# Side-chain replacements in a minibinder for TagK

A methionine on one strand of the bacterial tagatose-1-phosphate kinase TagK marks this site: both a helix and a strand of the 87-residue minibinder rest against it. All structures and outcomes here are computed predictions, plausible but untested by experiment.

Target sequence: MIHTLTLNTAIDMNIFCDPLQPAAVNRTRQTEYCPNGKGVNVSLVLHHYQQPTHVMGIFGGFTGRYIVEELRKQHINVTPAWVAEPTRINIFINDGSDEYKLVKSRRAD

Starting binder: SGYGYKARLQSPKTLVFTFEEYADAKDIKSAIQYYKDFRKNSGLKIENIIVNANVKDPKKFRQNLLPLAFKYLTDDDTDDVAIFIID

Here is the predicted structure of the unmutated complex.
Amino acid sequence: MIHTLTLNTAIDMNIFCDPLQPAAVNRTRQTEYCPNGKGVNVSLVLHHYQQPTHVMGIFGGFTGRYIVEELRKQHINVTPAWVAEPTRINIFINDGSDEYKLVKSRRAD
Amino acid sequence: SGYGYKARLQSPKTLVFTFEEYADAKDIKSAIQYYKDFRKNSGLKIENIIVNANVKDPKKFRQNLLPLAFKYLTDDDTDDVAIFIID
């Protein structure tokens, strides 16, 4: 049995749109929400190949609940530790020619 | 040394901790500090931490590990680290 532990889980929000226009409303063509975290991704691969695995991780808020629910829908066992801060959202925008990445600032220790 | 684990650099990216049968929370805390000191002194970017937990109570070991890791490993350098617990 391999338990994976992810300390800094995330949701990747993948946005596909036409070329971004400054100072205008830009509408998305498609938006995807993917659970992410290095250990989470390893367990997803192990699960796909039917190898026993268990996800451990630190989650918070509605975003953390989303990840835990999505993993459990796929029949992956999850032992979450709950914290007050919501699990971060990484934003990736592909506008056909460019990719823009918006990630949460590093927190101070 | 004085704690119930041995540490080994398996590759420039992978640090392995092998815990002894009776290892407890203080040994886990020491291993976490060992990683932080190693990271600082070596300058290596560790991407994987493998924990061989041949301990007497693997469930209790994991229950101790999670809150200690949250308390002591929530810095920017751990964002890219995968931790694998093998029991």

That methionine is the target's Met56. On binder strand 4, Ile83 and Ile85 form backbone hydrogen bonds with target Leu5 and His3. Binder helix 2 lays Arg62, Leu66 and Phe70 across target His3, Met56, Ile58, Ala81 and Val83, and an acidic loop joins the helix to the strand. Each step alters the running best, initially this design, and a replacement is carried forward only if it ranks higher.

Step 1. D79N removes the charge from the binder's loop residue Asp79, which hydrogen-bonds to target Asn8. The variant ranks level with the running best. Asn79 lies against Asn8 and makes a backbone hydrogen bond with it, so one polar contact seems to stand in for another.

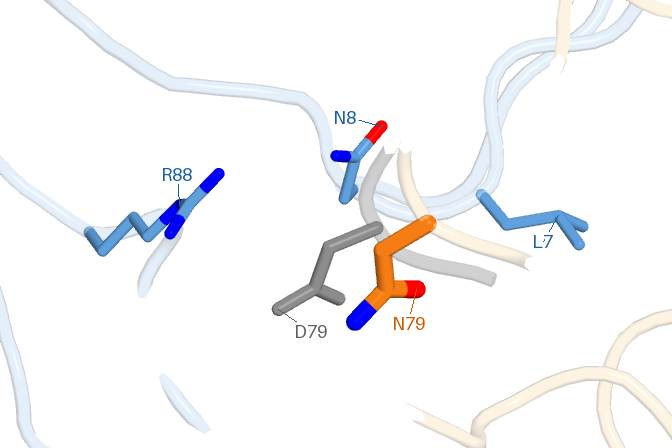
D79N beside target Leu7, Asn8 and Arg88, with the old side chain gray, the new one orange and target residues blue. In every panel, a dashed line is a polar contact in that particular model; only those that persist from model to model count as bonds in the text.

Step 2. F70K puts a lysine on binder helix 2, where the Phe70 ring rests on target Ile58 and Val83. This design ranks far lower. It has no reliable placement on the target, probably because a flexible, charged side chain is a poor substitute for a ring covering hydrophobic surface.

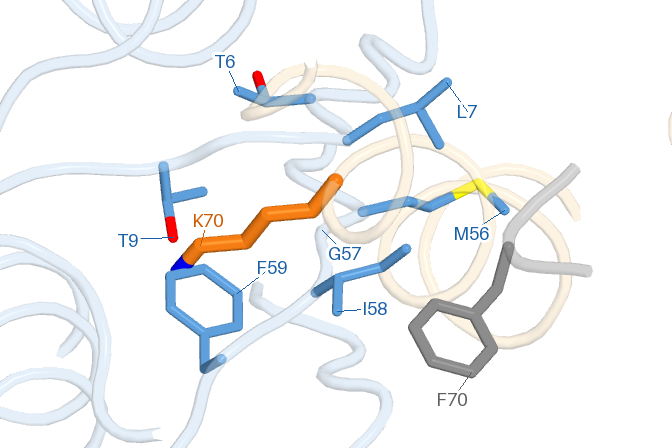
F70K laid onto the earlier design's pose, near target Leu7, Met56, Ile58 and Phe59.

Step 3. F70R exchanges the same ring, still against target Ile58 and Val83, for arginine. The replacement is predicted to destabilize the complex severely, and the binder's position becomes uncertain. Although arginine ends in a flat group, that group is charged and is presumably costly to strip of water against aliphatic side chains.

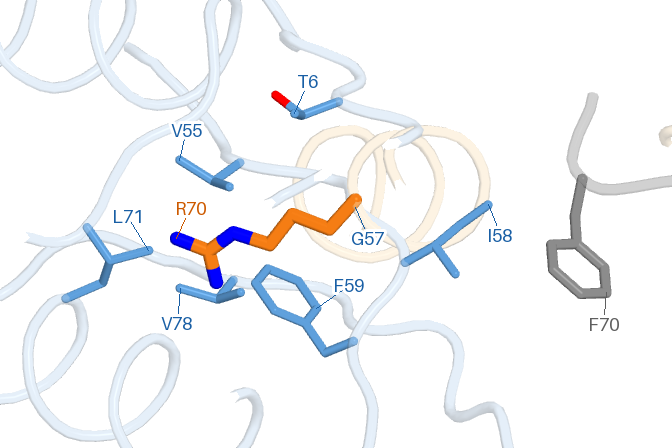
F70R superimposed on the earlier design's pose, with target Val55, Gly57, Ile58 and Phe59.

Step 4. E47K reverses the charge of binder Glu47, a loop residue with a backbone hydrogen bond to target Lys38. The ranking hardly moves. Lys47 only grazes Lys38, while binder Asp76 and Asp79 gain salt bridges to target Arg106 and Arg88, respectively, which may offset the lost bond.

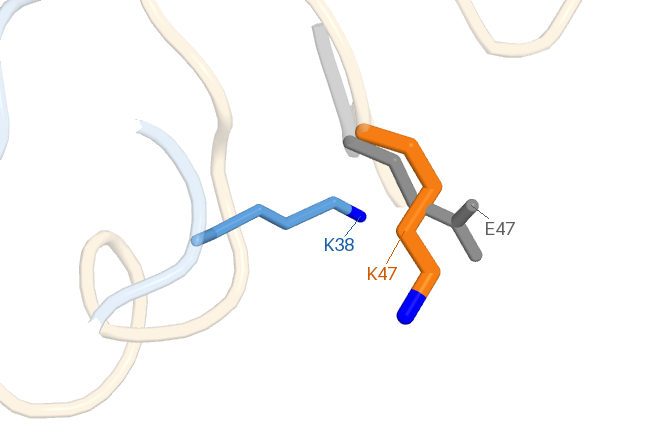
E47K and target Lys38.

Step 5. D76E lengthens Asp76 in the binder's acidic loop, where it just brushes target Arg107. Predicted stability is essentially unchanged. The extra methylene lets Glu76 lie against Arg107, but contact between two flexible loop side chains is probably worth little.

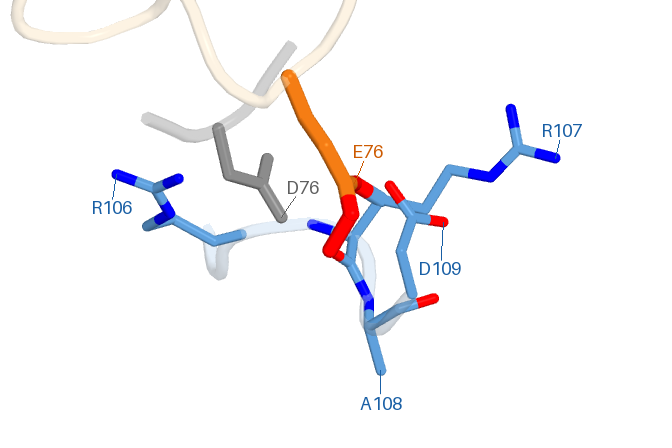
D76E with target Arg106, Arg107, Ala108 and Asp109.

Step 6. D76Q gives that same binder aspartate, at the fringe of target Arg107, a longer, neutral side chain. The variant ranks alongside the running best. Gln76 leans on target Arg106 instead, suggesting that neither the charge nor the choice of arginine partner matters much here.

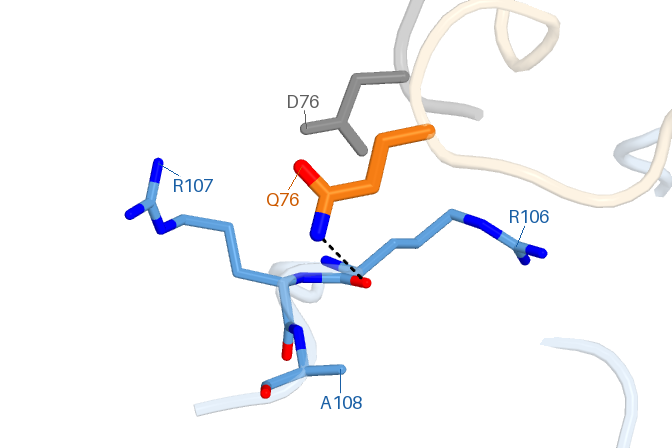
D76Q with target Arg106, Arg107 and Ala108.

Step 7. D80W places tryptophan at binder Asp80, a loop residue that makes a backbone hydrogen bond to target Lys38. A large drop in rank follows, with no dependable pose from which to read contacts. The indole may be too bulky, or the loop may need aspartate to hold its shape approaching strand 4.

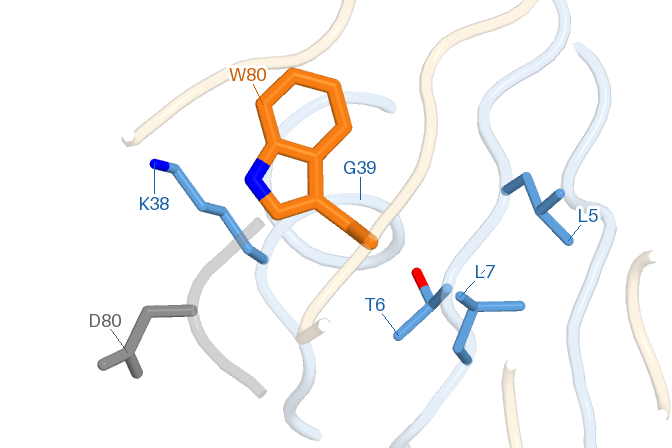
D80W laid onto the earlier design's pose, near target Leu5, Leu7, Lys38 and Gly39.

Step 8. A69L enlarges Ala69 on binder helix 2, which lightly touches target Leu5 and Leu7. The complex is predicted to be about as stable as before. Leu69 now sits against both leucines, while binder Leu66 reaches target Ile58 and binder Asp79 meets target Arg106. However, binder Ile85 loses its packing against target His3 and Met56, so gains and losses may cancel.

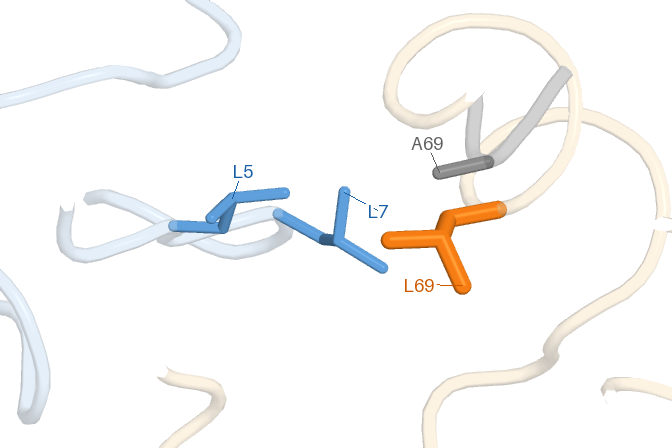
A69L beside target Leu5 and Leu7.

Step 9. L66M changes Leu66 on binder helix 2, which contacts target Met56 and Ala81. The variant ranks higher and becomes the running best. Met66 keeps both partners and adds target Leu5, Gly57 and Ile58. Elsewhere, binder Asp79 settles against target Arg106, while binder Phe84 and Ile85 give up packing on target Thr4 and His3. The longer, unbranched methionine probably follows this hydrophobic surface more closely than leucine can.

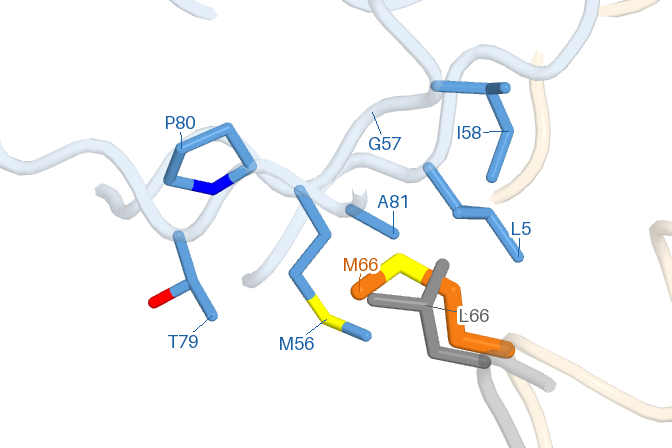
L66M among target Leu5, Met56, Gly57, Ile58 and Ala81.

Step 10. T78L, made with Met66 now in place, replaces a binder loop threonine that skims target Leu7 and Asn8. There is no appreciable change in rank. Leu78 makes fuller contact with Leu7, but binder Ala69 already touches that residue, perhaps leaving little more to bury.

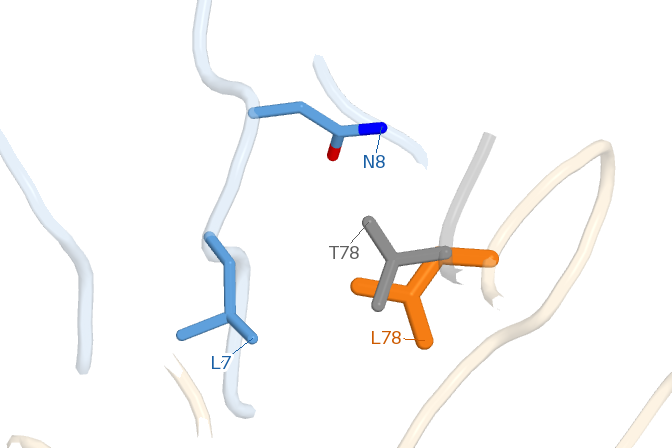
T78L next to target Leu7 and Asn8.

Step 11. I85W puts an indole on binder strand 4, where Ile85 pairs with the backbone of target His3 and rests on target Met56. This is predicted to destabilize the complex greatly. Yet Trp85 keeps the backbone bond and touches target His3, Leu5 and Met56. Binder loops also gain contacts, including a salt bridge from Glu47 to target Lys38, while binder Ala69 leaves target Leu7. The contacts alone do not explain so large a fall; the ring may crowd the neighboring helix.

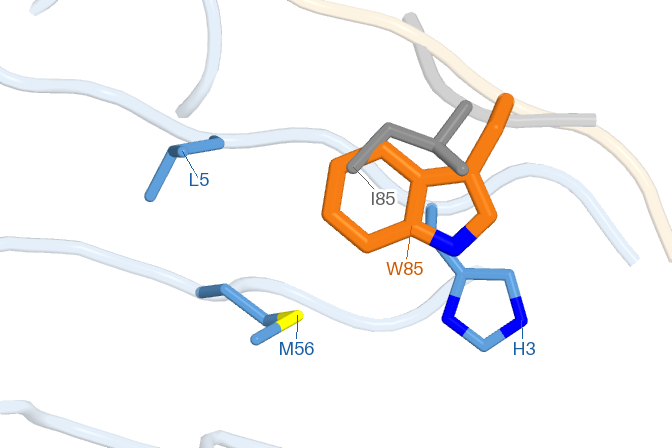
I85W with target His3, Leu5 and Met56.

Step 12. F70R returns, now in the Met66 binder, where Phe70 still covers target Ile58 and Val83. It ranks far below the running best, and no trustworthy binding arrangement emerges. The methionine's added reach to Ile58 apparently cannot make up for trading the ring for a charge.

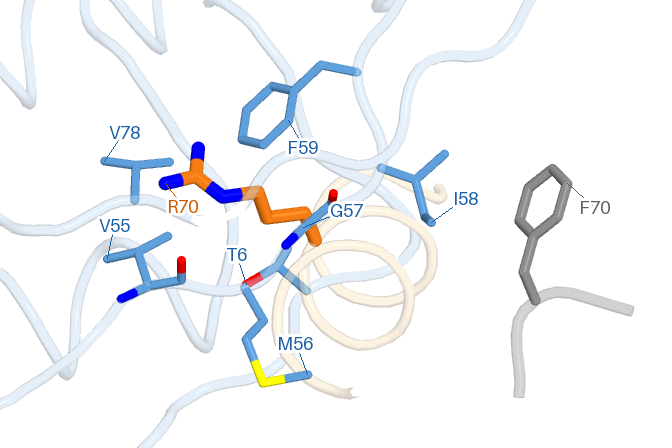
F70R overlaid on the earlier design's pose, near target Met56, Gly57, Ile58 and Phe59.

Step 13. I86V trims Ile86 on binder strand 4, which has only glancing contact with target Met1 and Ile2. The two designs rank about equally. Val86 is just as peripheral, and binder Ile85 regains packing against target His3. The deleted carbon was probably contributing little.

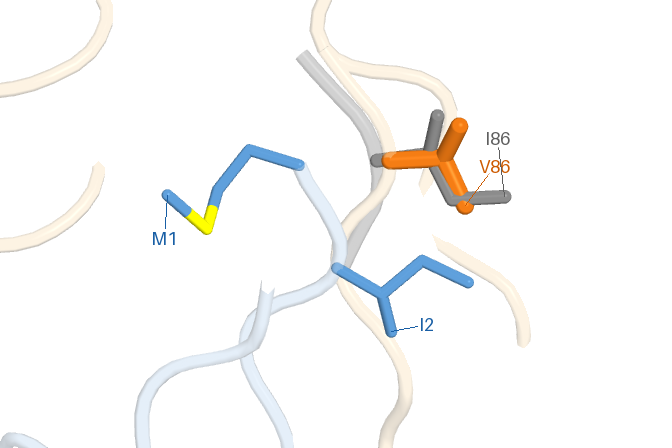
I86V near target Met1 and Ile2.

Step 14. A82L adds bulk to binder strand 4, where the Ala82 methyl sits against target Lys38. The variant ranks lower. Leu82 touches target Lys38 and Gly39, and binder Asp79 and Phe84 pick up target Asn8 and Thr4, but binder Ala69 loses target Leu7. A leucine this close to the target's helix may fit only by shifting the binder.

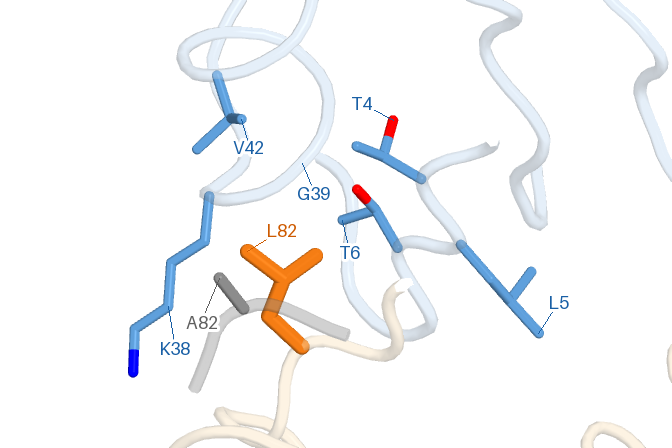
A82L with target Thr4, Thr6, Lys38, Gly39 and Val42.

Step 15. D77H introduces histidine at binder Asp77, a loop residue with no persistent target partner. The replacement is neutral for predicted stability, and His77 is likewise unengaged. Binder Glu47 gains a backbone hydrogen bond and a salt bridge to target Lys38, while binder Asp79 trades its salt bridge with target Arg106 for a backbone hydrogen bond to target Asn8. These polar arrangements appear roughly equivalent.

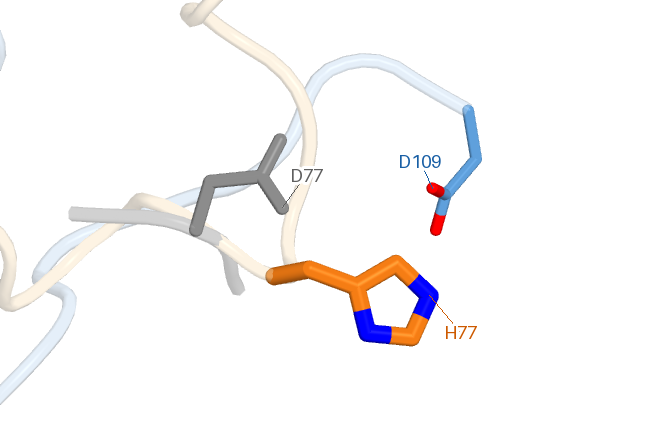
D77H and target Asp109.

Step 16. D77T puts a small, branched threonine at the same uncontacted binder position. The rank stays about where it was. Thr77 finds no lasting partner either, although binder Glu47 makes the same bonds to target Lys38 as in step 15, and binder Asn48 hydrogen-bonds to that lysine too. Competition from water may limit what such bonds add.

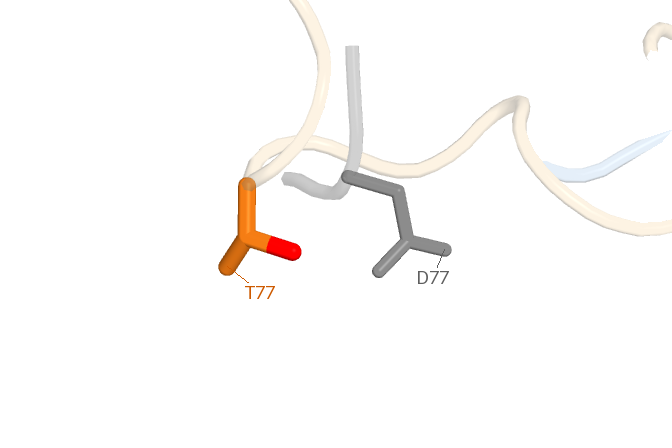
D77T with the old binder laid onto the new pose and no target residue near enough to draw.

Step 17. D79N is repeated in the Met66 binder, whose Asp79 lies against target Arg106 and forms a salt bridge with it. The variant ranks neither clearly higher nor lower. Asn79 holds no consistent target contact; binder Phe84 regains target Thr4, and binder Ala69 loses target Leu7. The salt bridge appears dispensable.

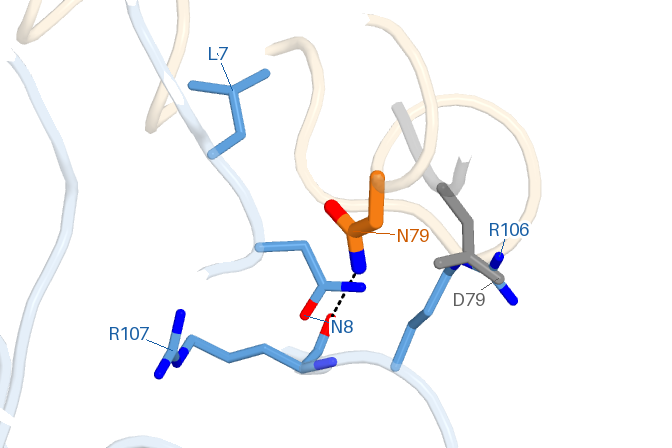
D79N with the old binder laid onto the new pose, near target Leu7, Asn8, Arg106 and Arg107.

Step 18. F84I replaces the ring of binder Phe84, on strand 4 against target Val42, with isoleucine. The replacement is predicted to stabilize the complex and joins Met66 in the running best. Ile84 keeps the Val42 contact, and binder Ile85 again nestles against target His3. That regained contact is unlikely to be the whole explanation, since it also appears in step 13. Beta-branched isoleucine favors strand geometry and may fit more neatly against the valine.

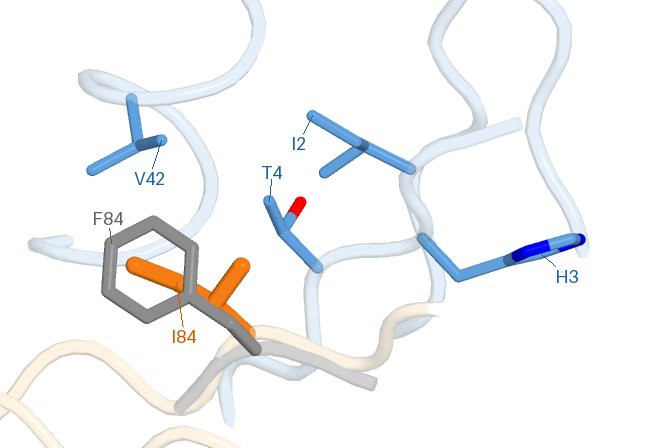
F84I with target Ile2, His3, Thr4 and Val42.

Step 19. D79A removes the carboxylate of binder Asp79, which now forms salt bridges with target Arg88 and Arg106 and lies against the latter. The result ranks much the same as the running best. Ala79 makes only faint contact with target Asn8, Lys38 and Arg106, suggesting that the ion pairs return about as much as they cost in lost hydration and mobility.

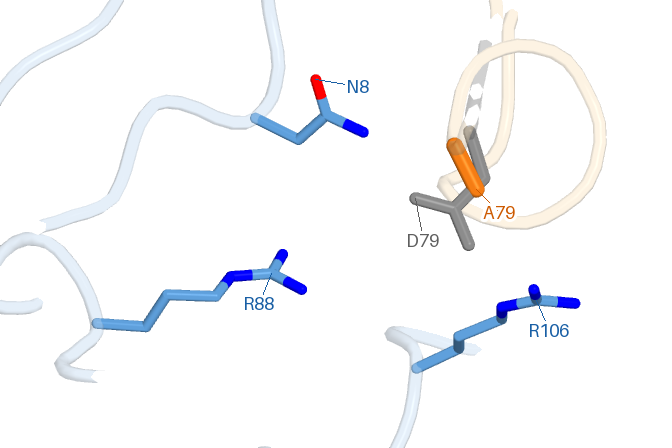
D79A beside target Asn8, Arg88 and Arg106.

The best design overall carries L66M+F84I. It ranks far higher than the starting binder, and its interface is predicted with confidence.

Final binder: SGYGYKARLQSPKTLVFTFEEYADAKDIKSAIQYYKDFRKNSGLKIENIIVNANVKDPKKFRQNLMPLAFKYLTDDDTDDVAIIIID

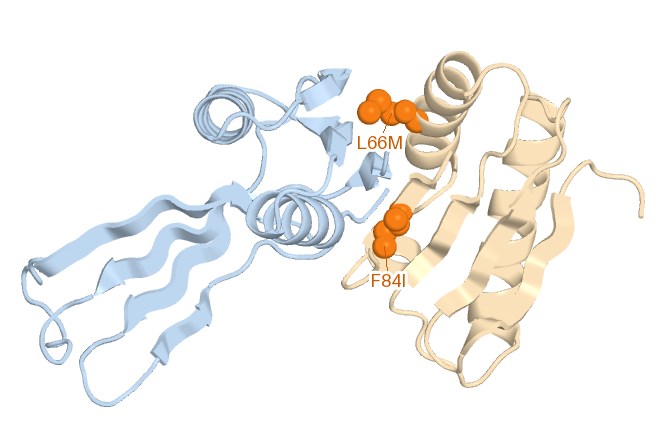
The whole final complex, with the target pale blue, the binder pale orange and the L66M+F84I side chains as orange spheres.

For this face of TagK, the predictions favor a paired strand beside a closely fitted hydrophobic helix. On the binder's helix, methionine is preferred to leucine at position 66, where it spans target Leu5, Met56, Gly57, Ile58 and Ala81. Binder Phe70 is best kept over target Ile58 and Val83, and lysine and arginine are to be avoided there, although other hydrophobic residues are untested. Binder Arg62 contacts target His3 and Met56 in both the starting and final models but is never varied.

On the binder's strand, the favored design keeps Ile83 and Ile85 paired with the backbone of target Leu5 and His3, and sets isoleucine at position 84 against target Val42. Extra bulk is disfavored along this stretch of the binder: leucine at 82 and tryptophan at 85 rank lower despite touching more of the target, and tryptophan at the nearby loop position 80 leaves no reliable pose.

The models are largely indifferent to the replacements tried at binder positions 47, 69, 76 to 79 and 86, even when salt bridges come and go. They favor attention to the shape of the nonpolar side chains: flexible at 66, aromatic at 70, small at 82 and beta-branched at 84 and 85.